# Antibody Fv swaps against an Rha family transcriptional regulator

The target was an Rha family transcriptional regulator from Enterobacteriaceae, possibly a single domain of it.

Target sequence: MMLSTEIRMTSSEIAELTGKKHKNVIADCRTVFEALNLQSADFSADYIDAQKEFILDRDLTMTLVMGYSIPLRHRVARRLRELESLRGAMGMRVFEEVAA

Starting Fv, numbered sequentially along each chain: VH: QVQLVQSGGEVKKPGASVKVSCKASGYTFTRYYISWVRQAPGQGLEWMGWIYGGNGATNYEQKFQGRVTMTTDTSTGTAYMELRSLTSDDTAVYYCARENMFRKGTDTIDGMDVWGQGTTVTVSS VL: DIQLTQSPDSLAVSLGERATINCKSSQSLLDSFLNGNYLAWYQQKPGQPPKLLIYWASTRASGVPDRFSGSGSGTDFTLTISSLQAEDVAVYYCQQDLSEPTTFGGGTKVDIK

Folding the sequences together gives this model.
Amino acid sequence: MMLSTEIRMTSSEIAELTGKKHKNVIADCRTVFEALNLQSADFSADYIDAQKEFILDRDLTMTLVMGYSIPLRHRVARRLRELESLRGAMGMRVFEEVAA
Amino acid sequence: QVQLVQSGGEVKKPGASVKVSCKASGYTFTRYYISWVRQAPGQGLEWMGWIYGGNGATNYEQKFQGRVTMTTDTSTGTAYMELRSLTSDDTAVYYCARENMFRKGTDTIDGMDVWGQGTTVTVSS
Amino acid sequence: DIQLTQSPDSLAVSLGERATINCKSSQSLLDSFLNGNYLAWYQQKPGQPPKLLIYWASTRASGVPDRFSGSGSGTDFTLTISSLQAEDVAVYYCQQDLSEPTTFGGGTKVDIK
């Protein structure tokens, strides 16, 4: 039984961390996808009761924020490190529960 | 009763600076943007930039980059716009406006839904 | 930058008649992912700040009378006042907020004929 270790961050979370408007983060994501020949639909999260958002892996998140100012990309980079730490802790708990 | 109340009108000489305040009430200041829009006499609306109440992030229109500074005081719910190196072309009414946007998982409403009463800045020698 | 061109610059309309104001954008304002046209309409009466009437091209803001309606998609948008009232004498502005810098049209002055 393998726990997923993939770190993901949403366009809404990036907007909140950076103070950029969500629609502007969405536009930035599309620029990144186009430059990398990726299809936006592969990263879309659609909800009935909430605004659509993109879900980005670690590499795409870092690619996105490299175009942002140094303070903004630092905020996002620190959040990714926090998520990596939380993922490690969650992975150990799930492993312990399954082994028991 | 969401409300934006601006500081009073000012008369300035060319080369001076002006700082306009915009006091917000009736809503959670740190969850919204404040945009600044000016209007010269008999003219249309010109967007100057915005500031985010949550963390003080700003975005300035290129025309004003280097001359404008927007700040907030979250303890009082007040936004400020300072415009430096004034010329007669800066004579205008300056408005603050709240952008009615939700973040993270909510519908985005597009528009400046609440406006301050305006602050007249006159630049004359 | 996205430019907005309003027409006409001014119009005079008899009380109770229809007023039609056009706004043309230099680029499409439709965002298919966020599912909307990022075009708003504002009313500004003499001596007052602007007031939001319509956002997303056709959604009336709270408290706006239903005689105000917005339509259009992409690059061509229309504000319609179905039965002009005396209190509708104002200048009307369109605004795009698809991309920064957000921009306004030049305005359309509406008067009673």

Every structure and effect on binding described here was computed, and none was measured.

## Heavy-chain T106W and light-chain D97W

Predicted binding was reduced by heavy-chain T106W with light-chain D97W. Thr106 in CDR-H3 had made no stable contact, but Asp97 in CDR-L3 had formed a salt bridge with target Lys23, which tryptophan cannot do. That loss was a plausible cause, though the mutant could not be placed reliably. The starting design remained the current lead.

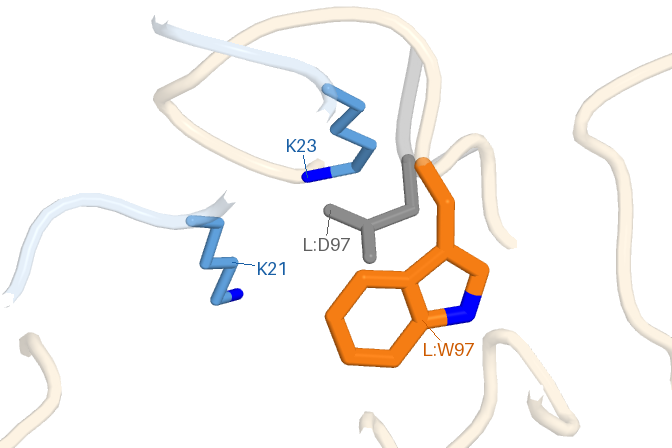
Light-chain D97W near target Lys21 and Lys23, with the old side chain gray, the new one orange and target residues blue. Here and below, any dashes link polar atoms that lie close in one sampled model; the text counts only contacts that most of the models share.

## Heavy-chain R103I and light-chain Y38F

Heavy-chain R103I plus light-chain Y38F was predicted to improve binding. Arg103 in CDR-H3 had lacked a lasting contact, whereas Ile103 made a backbone hydrogen bond to target Gln51. Phe38 in CDR-L1 lay against target Lys23, as tyrosine had, and heavy-chain Met101 gained a backbone-to-backbone hydrogen bond with target His22. CDR-H3 may have settled better, although neither swap was isolated. This mutant became the current lead.

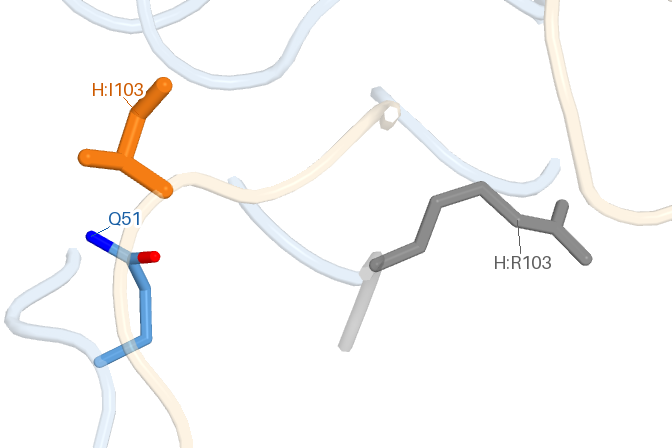
Heavy-chain R103I near target Gln51, with the old binder laid onto the new pose.

## Heavy-chain A57M and light-chain D97R

Combining heavy-chain A57M with light-chain D97R was expected to hurt. Ala57 in CDR-H2 had only grazed target Thr18 and Gly19, while Asp97 had by now bridged both target Lys21 and Lys23. No dependable pose emerged, but arginine probably faced repulsion from those lysines. Both swaps were dropped.

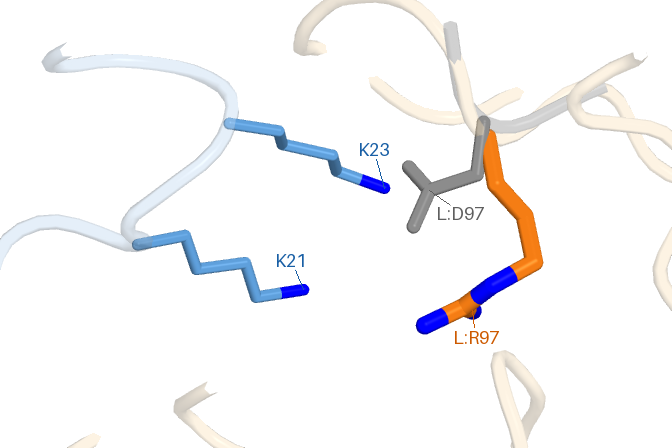
Light-chain D97R with target Lys21 and Lys23.

## Heavy-chain N55D and light-chain F38Y

Heavy-chain N55D with the light-chain reversion F38Y was computed to be unfavorable. Asn55 in CDR-H2 had brushed target Leu17, Thr18, Gly19 and Arg75, and both aromatics at light-chain 38 had previously contacted target Lys23. Those contacts did not explain the result, and the mutant's placement was uncertain. The current lead stayed.

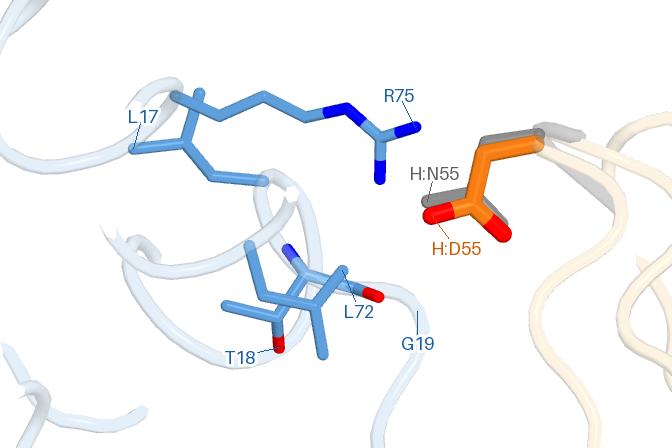
Heavy-chain N55D near target Leu17, Thr18, Gly19 and Arg75, with the mutant laid onto the earlier pose.

## Light-chain F33W and L34E

Light-chain F33W and L34E together were predicted to impair binding severely. In CDR-L1, Phe33 had nestled against target Ile26, Lys52, Glu53 and Phe54, with a backbone hydrogen bond to Lys52. Leu34 had covered target Lys23 and Ile26. A larger ring and a new charge may have disrupted this largely hydrophobic packing, but no trustworthy pose showed how. Neither was kept.

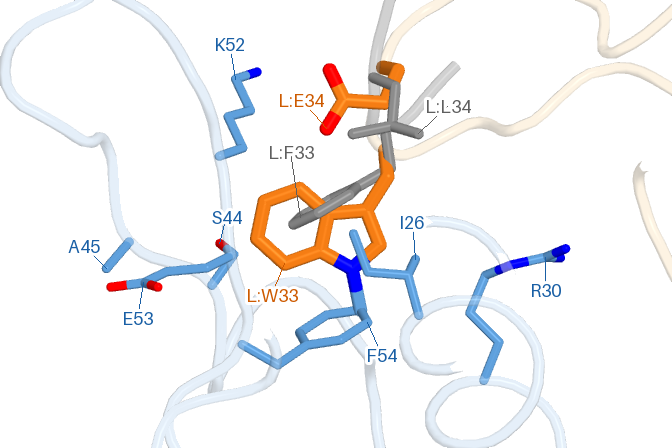
Light-chain F33W and L34E near target Ile26, Arg30, Lys52, Glu53 and Phe54.

## Heavy-chain Y52F and M101Y

Predicted binding fell with heavy-chain Y52F and M101Y. Phe52 preserved tyrosine's contact with target Gly19. Met101 had lain across target Ala15, Glu16 and Gly19 and bonded to the His22 backbone, whereas Tyr101 engaged only Glu16, through packing and a hydrogen bond to its backbone. Flexible methionine may have suited this helix end better, and the current lead was retained.

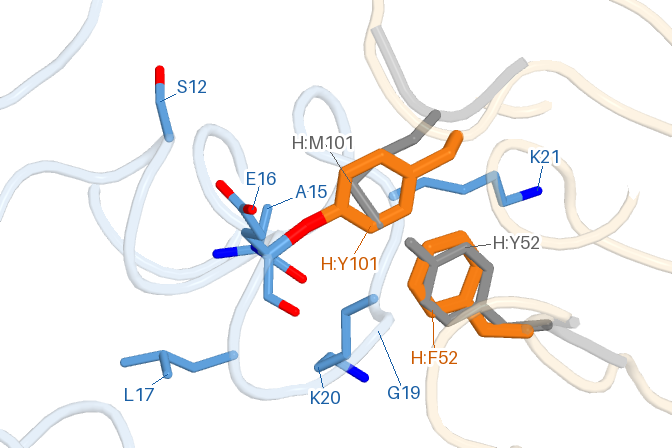
Heavy-chain Y52F and M101Y near target Ala15, Glu16 and Gly19.

## Heavy-chain F102S and light-chain D31K

Heavy-chain F102S paired with light-chain D31K was expected to hurt badly. Phe102 had spanned target Ser12, Glu16 and His22, a surface too broad for serine. Asp31 in CDR-L1 had formed a salt bridge with target Arg30, which lysine would tend to repel. Either could have explained the decline, and the discarded mutant had no well-defined pose.

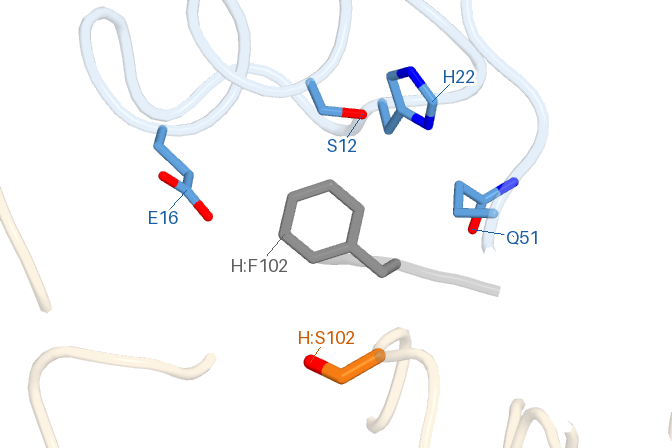
Heavy-chain F102S near target Ser12, Glu16 and His22, with the mutant laid onto the earlier pose.

## Heavy-chain Y52N and F102Y

Heavy-chain Y52N with F102Y was predicted to diminish binding. Asn52 stayed against target Gly19 and added a hydrogen bond to its backbone, while heavy-chain Trp50 and Asn55 also gained contacts. However, Tyr102 left target Ser12, Glu16 and His22 and merely skimmed Gln51. Heavy-chain Met101 lost target Ala15 and Glu16, and light-chain Asp97 lost its backbone bond to target Lys23. These losses apparently outweighed the gains, so the pair was set aside.

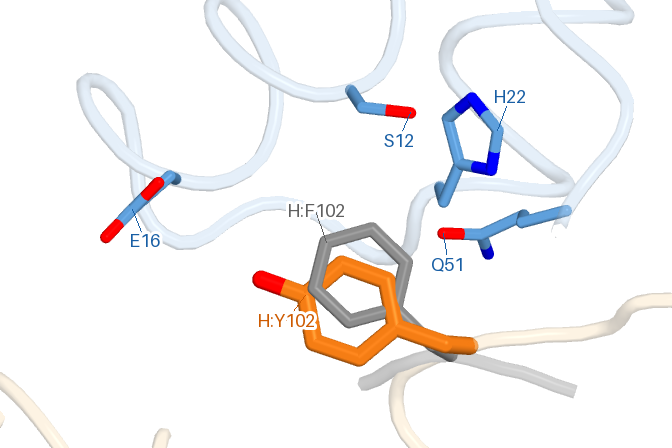
Heavy-chain F102Y with target Ser12, Glu16, His22 and Gln51.

## Heavy-chain N55S and light-chain D31E

The mutant carrying heavy-chain N55S and light-chain D31E had reduced predicted binding. Ser55 retained only a faint contact with target Gly19, out of asparagine's already loose set. Glu31 kept the salt bridge to target Arg30, and light-chain Ser32 gained a hydrogen bond to that arginine. The contacts offered no clear explanation, and the current lead stood.

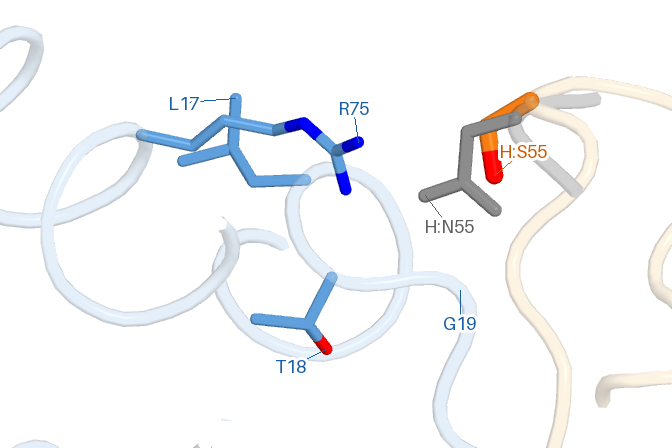
Heavy-chain N55S near target Leu17, Thr18, Gly19 and Arg75.

## Light-chain L34F and D97E

Light-chain L34F with D97E was predicted to boost binding. Phe34 covered target Lys23 and Ile26, like leucine but with a broader face. Glu97 kept the salt bridge and backbone hydrogen bond to target Lys23, while giving up the bridge to Lys21. Heavy-chain Asp110 also paired with target Lys23, and heavy-chain Phe102 reached target Gln51. A better fit around Lys23 may have been responsible, and both swaps entered the current lead.

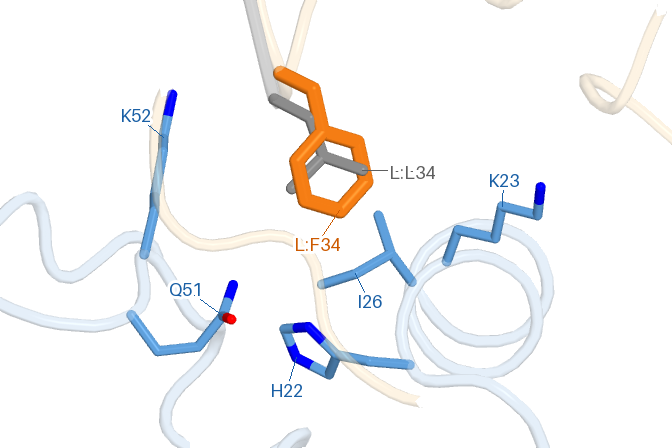
Light-chain L34F near target His22, Lys23 and Ile26.

## Light-chain F33W and F38L

Light-chain F33W plus F38L was computed to be strongly unfavorable. Trp33 kept phenylalanine's packing partners and added target Arg30, but lost the backbone hydrogen bond to target Lys52. Leu38 no longer held target Lys23, nor did heavy-chain Ile103 or Asp110. New backbone bonds involving heavy-chain Asn55 and Lys104 apparently did not compensate. Both phenylalanines stayed in the current lead.

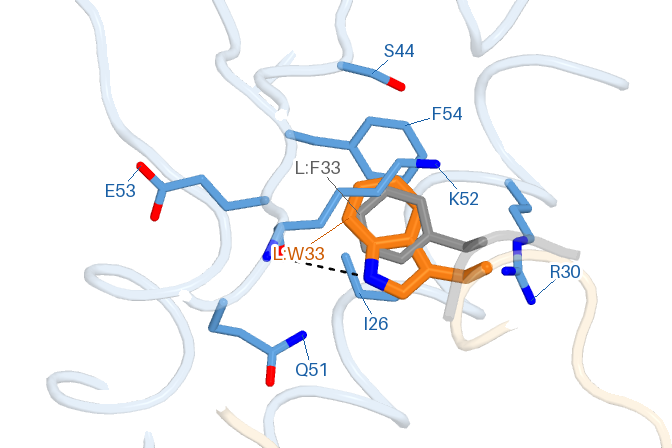
Light-chain F33W with target Ile26, Arg30, Lys52, Glu53 and Phe54.

## Heavy-chain D110Q and light-chain F33L

Predicted binding was sharply reduced by heavy-chain D110Q and light-chain F33L. Glutamine could not reproduce the Asp110 salt bridge to target Lys23, and leucine offered less surface than Phe33 for target Ile26, Lys52, Glu53 and Phe54. With no credible pose, the two effects could not be separated. Neither swap went forward.

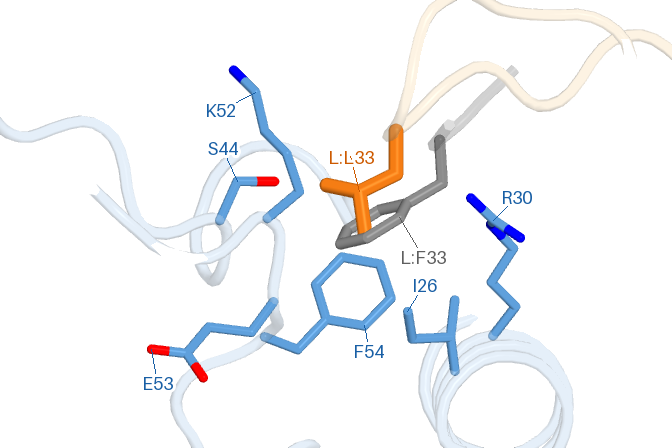
Light-chain F33L near target Ile26, Lys52, Glu53 and Phe54.

## Light-chain D31K and S32N

Light-chain D31K with S32N was predicted to impair binding greatly. Ser32 had made no consistent contact in the current lead, so reversing the charge facing target Arg30 was the likelier cause. The mutant's position on the target was unresolved, and it was discarded.

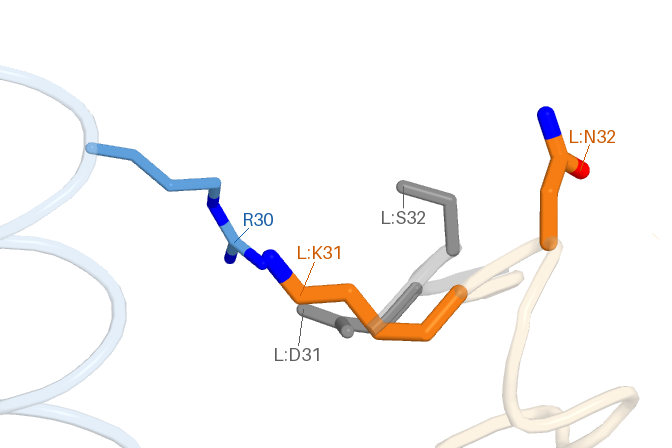
Light-chain D31K and S32N near target Arg30, with the mutant laid onto the earlier pose.

## Heavy-chain A57L and I103V

Heavy-chain A57L together with I103V was expected to help. Where alanine had scarcely reached the target, Leu57 rested against its Gly19, Lys20 and Leu72. Val103 kept the backbone bond to target Gln51 but lost isoleucine's contact with Lys23. Heavy-chain Lys104 gained packing with target Gln51, while Phe102 lost target Ala15 and Asp110 lost its salt bridge. The added hydrophobic contact plausibly outweighed these losses, and this mutant became the current lead.

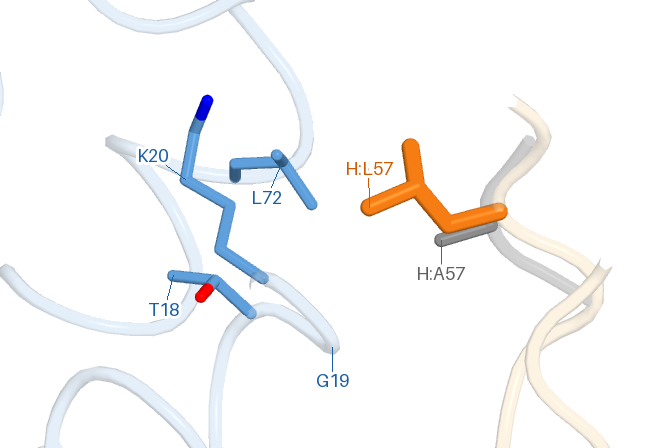
Heavy-chain A57L with target Thr18, Gly19, Lys20 and Leu72.

## Heavy-chain N55T and L57A

Heavy-chain N55T with the reversion L57A was predicted to diminish binding. Asn55 had by now formed a hydrogen bond to the target Thr18 backbone, while Thr55 sat only loosely nearby. Ala57 gave up leucine's packing with target Gly19, Lys20 and Leu72. This was consistent with a useful role for Leu57, without isolating it. The current lead was kept.

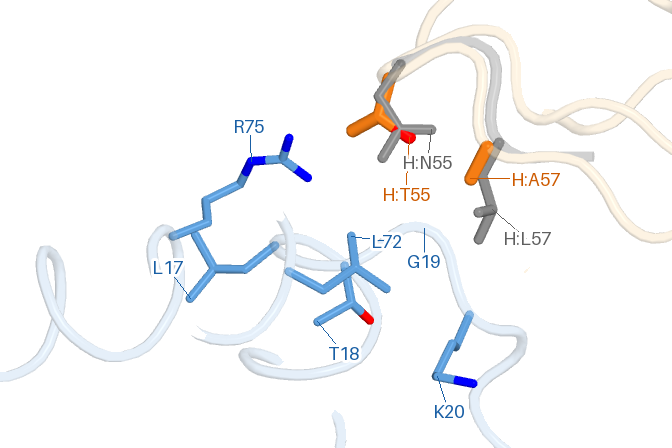
Heavy-chain N55T and L57A near target Thr18, Gly19, Lys20 and Leu72.

## Heavy-chain N55L and light-chain D31W

Heavy-chain N55L and light-chain D31W were computed to be highly unfavorable together. Leucine lacked the amide suited to the target Thr18 backbone, and tryptophan lacked the charge to pair with target Arg30. Both losses probably mattered, though the mutant could not be positioned with confidence and was dropped.

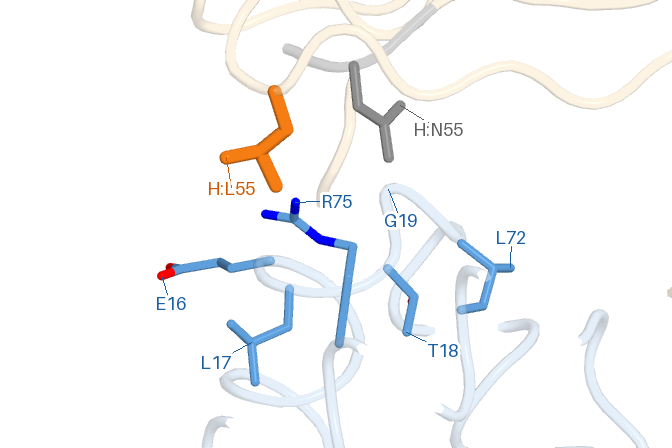
Heavy-chain N55L near target Leu17, Thr18, Gly19 and Arg75.

## The final design and what the target wants

The best design carried heavy-chain A57L and R103V with light-chain L34F, Y38F and D97E. Its predicted binding was greatly improved over the start, and its modelled interface was moderately confident.

Final Fv: VH: QVQLVQSGGEVKKPGASVKVSCKASGYTFTRYYISWVRQAPGQGLEWMGWIYGGNGLTNYEQKFQGRVTMTTDTSTGTAYMELRSLTSDDTAVYYCARENMFVKGTDTIDGMDVWGQGTTVTVSS VL: DIQLTQSPDSLAVSLGERATINCKSSQSLLDSFFNGNFLAWYQQKPGQPPKLLIYWASTRASGVPDRFSGSGSGTDFTLTISSLQAEDVAVYYCQQELSEPTTFGGGTKVDIK

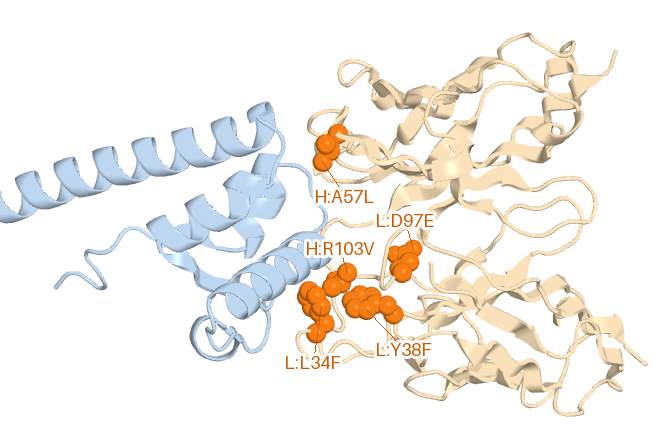
The whole final complex, with the target pale blue, the binder pale orange and side chains that differ from the start as orange spheres.

The predictions favored acids opposite the target's basic residues: light-chain Asp31 at Arg30, light-chain Glu97 at Lys23, and heavy-chain Glu99 and light-chain Glu100 at Lys21. Conversely, heavy-chain Arg31 and Lys104 paired with target Glu16 and Asp46. Of these positions, only light-chain 31 and 97 were varied.

They also favored well-fitted hydrophobic side chains. Light-chain Phe33 and Phe34 flanked target Ile26, heavy-chain Met101 and Phe102 covered the region around target Glu16 and His22, and heavy-chain Leu57 reached target Leu72. Heavy-chain Tyr33 and Asn55 hydrogen-bonded to the target backbone from Thr18 to Lys21, with Tyr52 alongside Gly19. At heavy-chain 103, the favored isoleucine and valine both allowed a backbone bond to target Gln51.

Since every swap came in a pair, individual preferences remained inferences. The predictions argued against positive or bulky aromatic residues at light-chain 31 and 97, resizing light-chain Phe33, putting an acid at light-chain 34 or leucine at 38, and replacing heavy-chain Tyr52, Asn55, Met101 or Phe102.